A tryptophan, its broad indole ring carried on a beta strand, is the most distinctive residue of the site considered here. The target is a heavy metal-binding domain-containing protein from a Gemmatimonadota bacterium, and the sequence may cover just one domain of it.

Target sequence: MATGKTYEPWKGTIKIFREIPKGIKYEELGWVSGKMGGMVADWGAILKAMQKEAKKRGANAIILINKETSTQLFLDSSYEEKSLMAIAIRILE

The binder is a nanobody of 113 residues, with the loops CDR1, CDR2 and CDR3 on a supporting framework.

Starting sequence: QVQLQESGGGLVQPGGSLRLSCAASGTIIRRHIMGWYRQAPGKERELVASILSSGSTYYAESVEGRFTISRDNVKNTLYLQMNSLKPEDTAMYYCRDYYYGSWGQGTQVTVSS

The two are predicted to dock like this:
Amino acid sequence: MATGKTYEPWKGTIKIFREIPKGIKYEELGWVSGKMGGMVADWGAILKAMQKEAKKRGANAIILINKETSTQLFLDSSYEEKSLMAIAIRILE
Amino acid sequence: QVQLQESGGGLVQPGGSLRLSCAASGTIIRRHIMGWYRQAPGKERELVASILSSGSTYYAESVEGRFTISRDNVKNTLYLQMNSLKPEDTAMYYCRDYYYGSWGQGTQVTVSS
Repeated sequence: MATGKTYEPWKGTIKIFREIPKGIKYEELGWVSGKMGGMVADWGAILKAMQKEAKKRGANAIILINKETSTQLFLDSSYEEKSLMAIAIRILE
Repeated sequence: QVQLQESGGGLVQPGGSLRLSCAASGTIIRRHIMGWYRQAPGKERELVASILSSGSTYYAESVEGRFTISRDNVKNTLYLQMNSLKPEDTAMYYCRDYYYGSWGQGTQVTVSS
């Protein structure tokens, strides 16, 4: 098993990108995702949970790569489910 | 200038296979995060598969187990191997380089009996 650098949990503000800024040194820390369904499903809440998980791994930024809304069926009713997928990274310097 | 050129699309019967290629020029994609997206008529562009510089991969649930993303660093080319194709996979397929935010022009995949 390959080993890489590990980082202490990040305590600062986490940056959110849709693409990696040019000229930045960084390390990939892995995938992070979130889902929320029901009447009050909220993109902000999903994103906040993902940021918290990314910080635990030492990430100080995430790159959003997927945003989906799907219709789920439950007891002959339908409801909306929101999901996000991102890459957790540690920007160096 | 970064340019991404997709190829390998076409018409195929259900259950068939295709391999898409995305040749990159103007940059070396070896350490880039890359992805494949698709867009069917009347739908939004959706993520199909992505690959980190480490080689770690992610797949949309609808293609998991059937599609494989890979990268050939010698040819500077990203691939999408698509097996067990279904009519639902019919779409224009696009390559993306997350480092530059670049998109290719797309290659059409049509799965029809």

Numbering runs sequentially along each chain and follows no antibody scheme. All structures and binding effects here are model predictions, so experiments might show something different. Each variant is built from and compared with the baseline, the best design so far, which at first is the starting sequence.

Problem: What does aspartate in place of the binder's Ser53, in CDR2, do?

Solution: The variant ranks worse. A small neutral side chain becomes negatively charged, but neither the starting design nor the variant has a reliable placement on the target, so no contact explains the result.

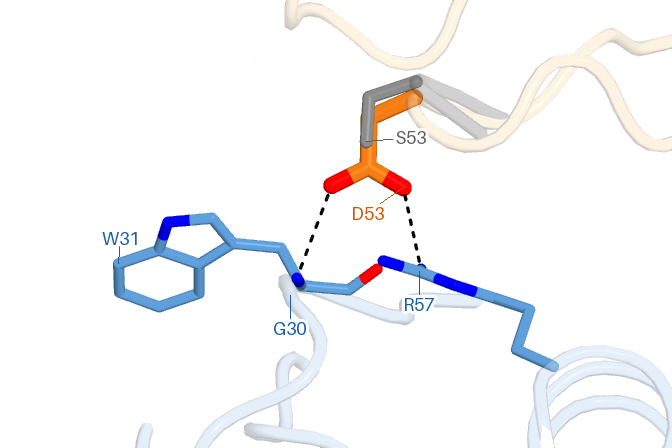
Aspartate in place of Ser53, with the old binder laid onto the new pose, the old side chain gray, the new one orange and target Gly30, Trp31 and Arg57 blue. The close-ups each come from a single predicted structure, whose polar contacts are dashed; a bond that most other predictions lack is treated as absent in the text.

Problem: How does asparagine in place of Tyr98, in CDR3, fare?

Solution: It underperforms in silico. Trading an aromatic ring for a short amide may remove useful packing surface, though both complexes are too uncertain to confirm this.

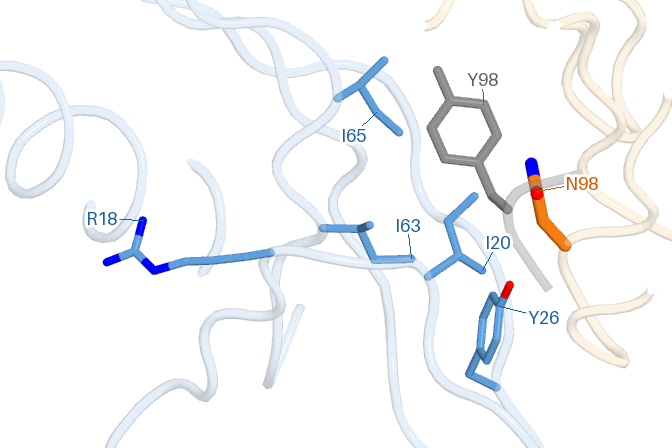
Asparagine in place of Tyr98, with target Arg18, Ile20, Tyr26, Ile63 and Ile65.

Problem: What follows from valine in place of Tyr58, in CDR2?

Solution: The ranking is about the same, and Tyr58 stays. Valine lacks the ring and hydroxyl, but with no settled binding mode for either design, the tie says little about their value.

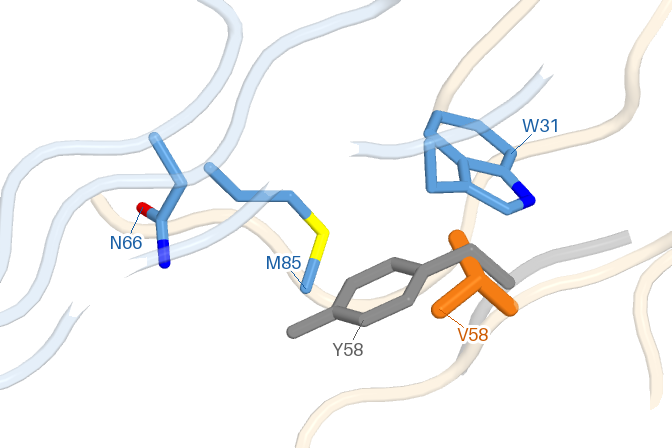
Valine in place of Tyr58, with target Trp31, Asn66 and Met85.

Problem: What happens with phenylalanine in place of Leu52 in CDR2, together with glutamine in place of Tyr98 in CDR3?

Solution: The calculation disfavors the pair. One position gains a ring while the other loses one. The placement remains uncertain, and neither replacement can be blamed alone.

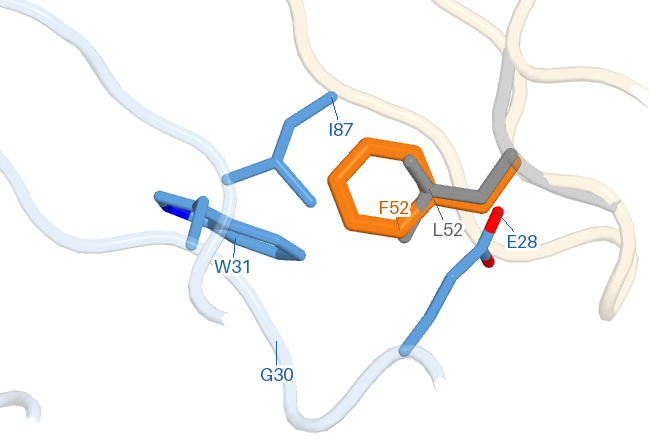
Phenylalanine in place of Leu52, with target Glu28, Gly30, Trp31 and Ile87.

Problem: How does the design respond to aspartate in place of Tyr98 and tryptophan in place of Tyr100, both in CDR3?

Solution: Predicted affinity falls, again without dependable contacts. Asparagine, glutamine and aspartate at position 98 all occur in variants that rank worse, which suggests that the ring matters, although only asparagine is tested alone.

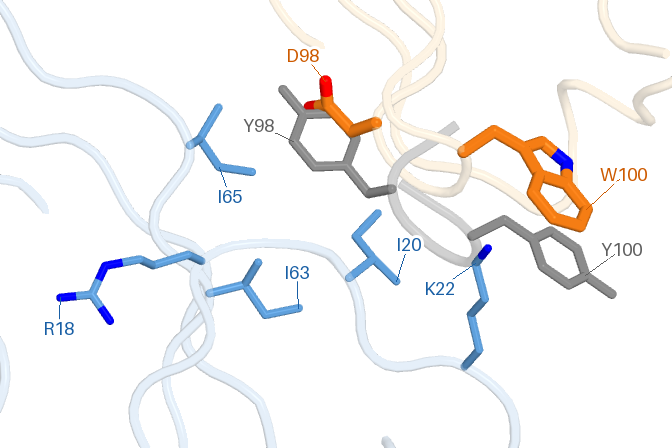
Aspartate in place of Tyr98 and tryptophan in place of Tyr100, with target Arg18, Ile20, Lys22, Ile63 and Ile65.

Problem: What is the effect of glutamate in place of Thr57, in CDR2?

Solution: The variant ranks about level with the baseline and is not kept. The longer, charged side chain seems tolerated, but the binder's position on the target is still unresolved.

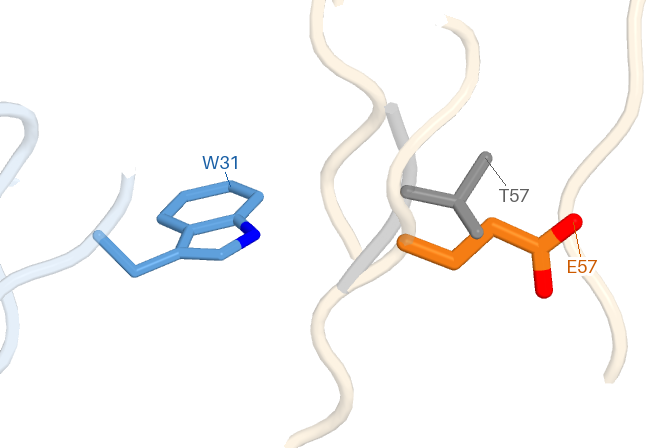
Glutamate in place of Thr57, with target Trp31.

Problem: How does asparagine in place of Leu52, in CDR2, compare?

Solution: It ranks worse. Asparagine is close to leucine in size but polar, so hydrophobic character may count here. Neither complex is certain enough to show a lost contact.

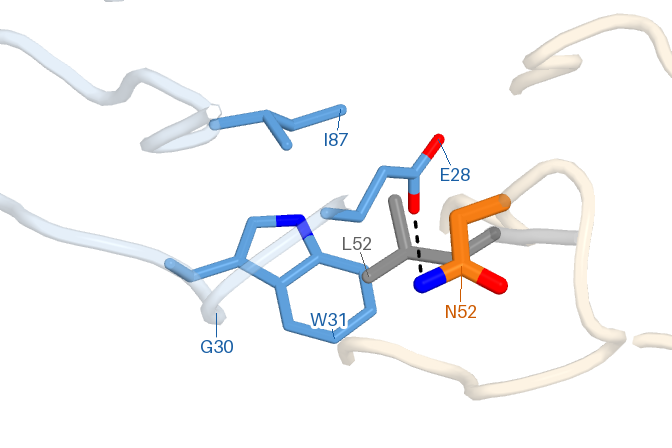
Asparagine in place of Leu52, with target Glu28, Gly30, Trp31 and Ile87.

Problem: What comes of threonine in place of Ile28, in CDR1?

Solution: Predicted affinity is essentially unchanged, and the starting design remains the baseline. Threonine keeps the branched shape and adds polarity, without yielding a trustworthy complex.

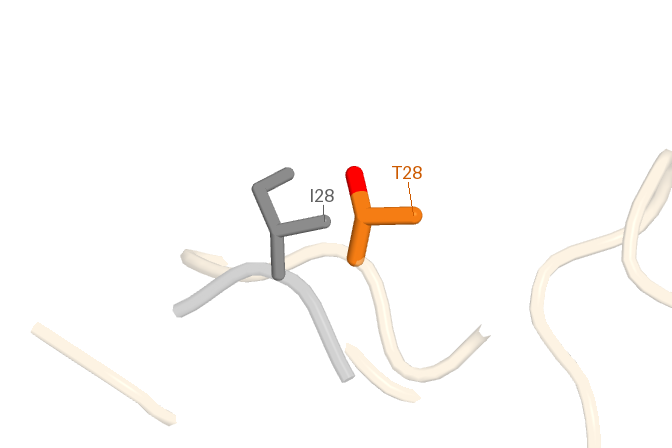
Threonine in place of Ile28, with no target residue near enough to draw.

Problem: What does alanine in place of Ile33, in CDR1, do?

Solution: The variant ranks far better and becomes the baseline. The binder now has a well-defined placement, with the backbone of Ala33 hydrogen bonding to target Glu28. Isoleucine has the same backbone, so the likely benefit is the removal of bulk that keeps the binder from settling against the target's strands.

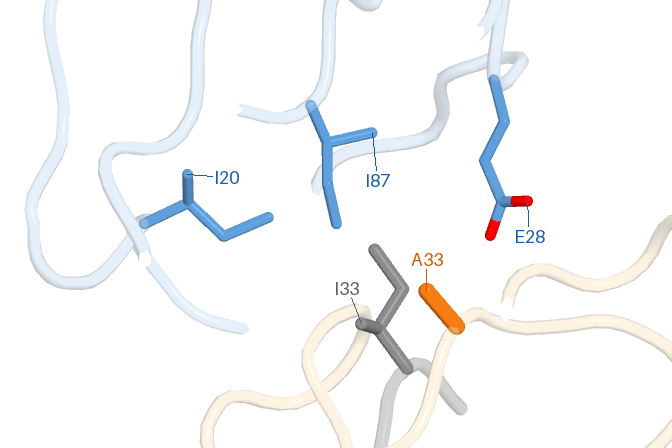
Alanine in place of Ile33, with target Ile20, Glu28 and Ile87.

Problem: How does asparagine in place of Ser56, in CDR2, fare?

Solution: It is disfavored by the calculation. Ser56 both hydrogen bonds to target Trp31 and rests against it, whereas asparagine only grazes that residue. The short hydroxyl side chain apparently fits beside the indole in a way the larger amide cannot.

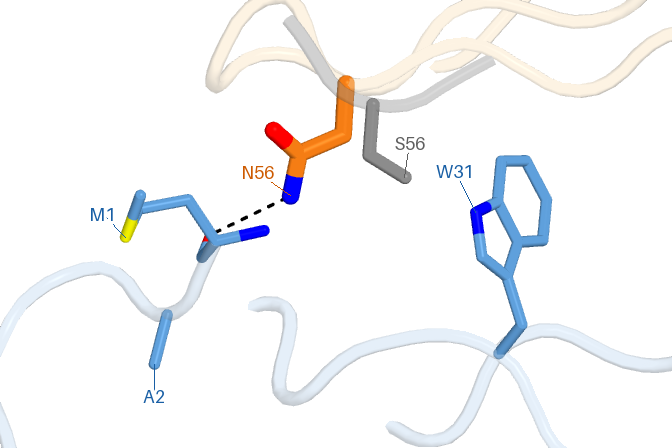
Asparagine in place of Ser56, with target Met1, Ala2 and Trp31.

Problem: What happens with histidine in place of Ala33 in CDR1, along with leucine in place of Tyr58 in CDR2?

Solution: Predicted affinity falls sharply. In the baseline, the Ala33 backbone bonds to target Glu28, while Tyr58 lies against target Trp31, Asn66 and Met85 and hydrogen bonds to Asn66. The variant can no longer be placed reliably. Renewed bulk at position 33 is a plausible cause, given the result with isoleucine, but the leucine may contribute too.

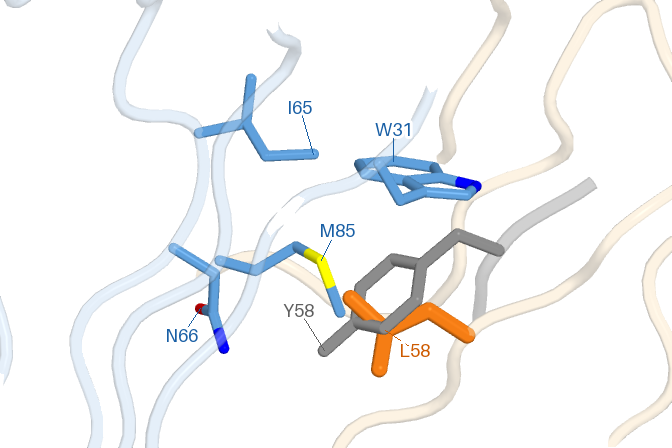
Leucine in place of Tyr58, with target Trp31, Ile65, Asn66 and Met85.

Problem: What follows from glycine in place of Tyr58, in CDR2?

Solution: This variant underperforms in silico. Without a side chain, the position keeps only a faint contact with target Trp31 and loses Asn66 and Met85. Farther away, binder Tyr99 loses its packing against target Lys25 and its backbone hydrogen bond to Tyr26. Once the binder has a defined placement, position 58 seems to need enough side chain to cover the tryptophan and methionine.

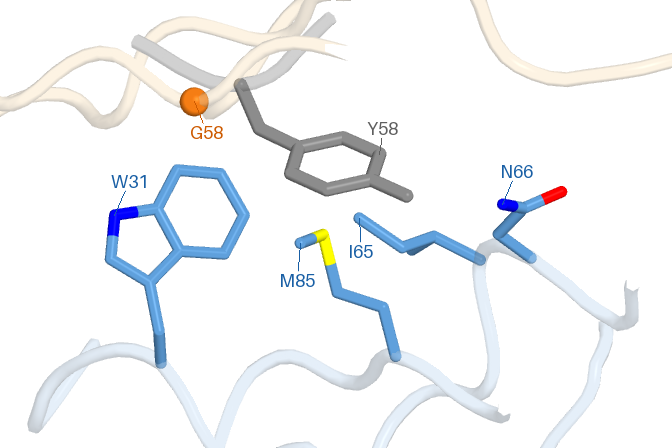
Glycine in place of Tyr58, with target Trp31, Ile65, Asn66 and Met85.

Problem: What is the effect of threonine in place of Ser54, in CDR2?

Solution: The calculation has no clear preference, so Ser54 stays. Serine only brushes target Glu28, and threonine makes no consistent contact, so there is probably little for an extra methyl group to gain or disturb.

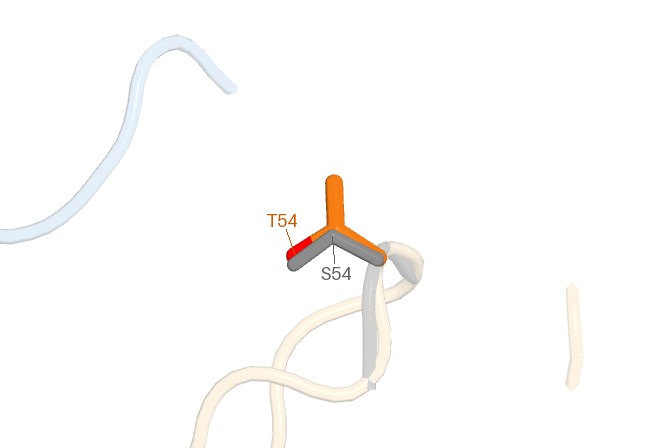
Threonine in place of Ser54, with no target residue close enough to show.

Problem: How does alanine in place of Ser53, in CDR2, compare?

Solution: It ranks about the same and is not carried forward. Ser53 hydrogen bonds to target Glu28 through both backbone and side chain, and alanine keeps the backbone bond. A close approach of like charges, binder Glu61 and target Glu68, also disappears. Either the hydroxyl adds little or its loss is offset.

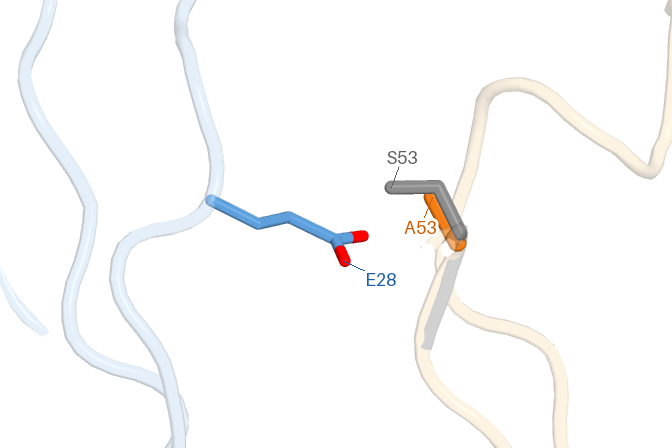
Alanine in place of Ser53, with target Glu28.

Problem: What comes of aspartate in place of Tyr100, in CDR3?

Solution: Predicted affinity rises, and Asp100 joins Ala33 in the baseline. Tyrosine scarcely meets target Lys22, whereas aspartate lies against it and forms a salt bridge with its positive amino group. Binder Tyr99 also gains contact with Lys22, and binder Tyr98 forms a hydrogen bond with target Ile20, backbone to backbone.

There are costs, since the hydrogen bonds from Ala33 to target Glu28 and from Tyr58 to target Asn66 are lost. Binder Glu46 also takes over from Glu61 as the like charge near target Glu68. The new charge pair and closer CDR3 contact appear to outweigh the losses.

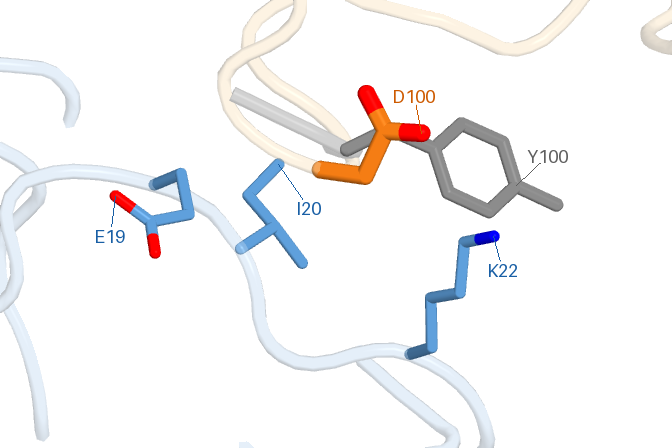
Aspartate in place of Tyr100, with the old binder laid onto the new pose and target Glu19, Ile20 and Lys22 drawn.

Problem: How does the design respond to arginine in place of Ser53 and lysine in place of Tyr58, both in CDR2?

Solution: The pair outperforms the baseline in silico, and both replacements are kept. Arg53 retains the backbone hydrogen bond to target Glu28 but gives up serine's side-chain bond. Lys58 covers target Trp31 and Met85 as tyrosine does, presumably using its long hydrocarbon stem.

Target Glu28 gains hydrogen bonds from the binder's Ser54 backbone and Tyr99 side chain, and the backbone bond with target Ile20 passes from Tyr98 to Tyr99. Packing is lost between binder Leu47 and target Ile65, and between Tyr99 and target Lys22. The added hydrogen bonds may explain the gain, and positive charge may suit a site with several glutamates. However, neither new residue forms a salt bridge, and neither can be credited alone.

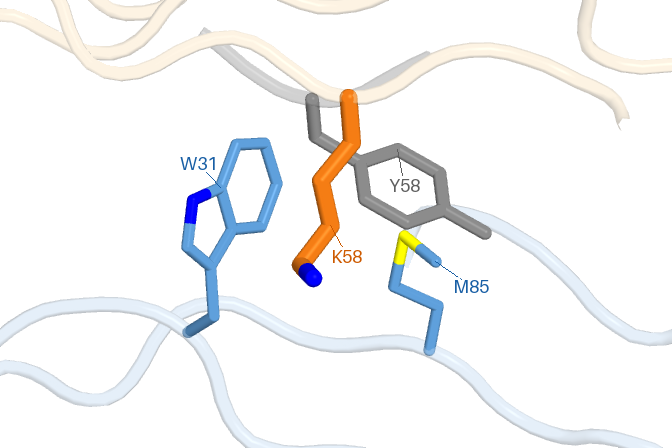
Lysine in place of Tyr58, with target Trp31 and Met85.

The best design overall carries Ala33, Arg53, Lys58 and Asp100. It ranks far better than the starting design, and its interface is predicted with confidence.

Final sequence: QVQLQESGGGLVQPGGSLRLSCAASGTIIRRHAMGWYRQAPGKERELVASILRSGSTKYAESVEGRFTISRDNVKNTLYLQMNSLKPEDTAMYYCRDYYDGSWGQGTQVTVSS

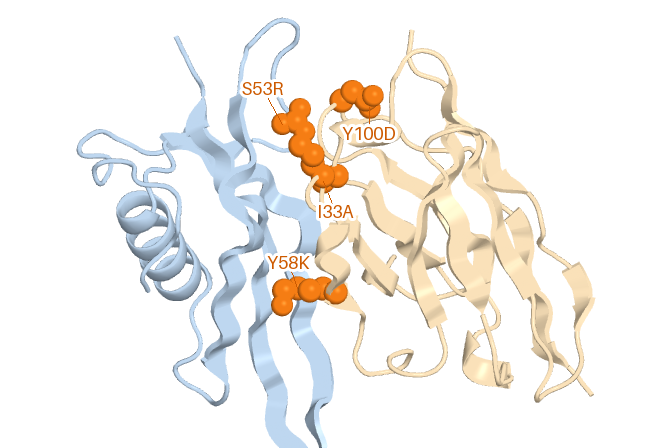
The whole final complex, with the target pale blue, the binder pale orange and the side chains that differ from the start as orange spheres.

The predictions favor a binder that covers target Trp31 and supplies hydrogen bonds to target Glu28. Around the tryptophan, this means serines at binder positions 50 and 56, a long or aromatic side chain at 58 that also reaches target Met85, and hydrophobic Leu52, which additionally meets target Glu28, Gly30 and Ile87. Positions 53 and 54 bond to Glu28 through their backbones and allow some choice of side chain. A small residue at 33 is the clearest preference, probably because it makes room.

In CDR3, the modelled interface relies on aromatic rings, with Tyr98 against target Ile65 and Ile87, and Tyr99 against target Ile20, Tyr26, Ile63 and Ile87. Aspartate is favored at 100, although its salt bridge to target Lys22 is not among the final design's identified contacts. Binder Arg96 and framework Tyr37 bond to the target backbone at Arg18 and Ile65, respectively, and framework Leu47 rests on target Asn66. These residues, like Tyr99 and Ser50, are untested by replacement.

The predictions argue against bulk at binder position 33, asparagine at 52 or 56, aspartate at 53, glycine at 58, and a smaller polar side chain in place of the ring at 98.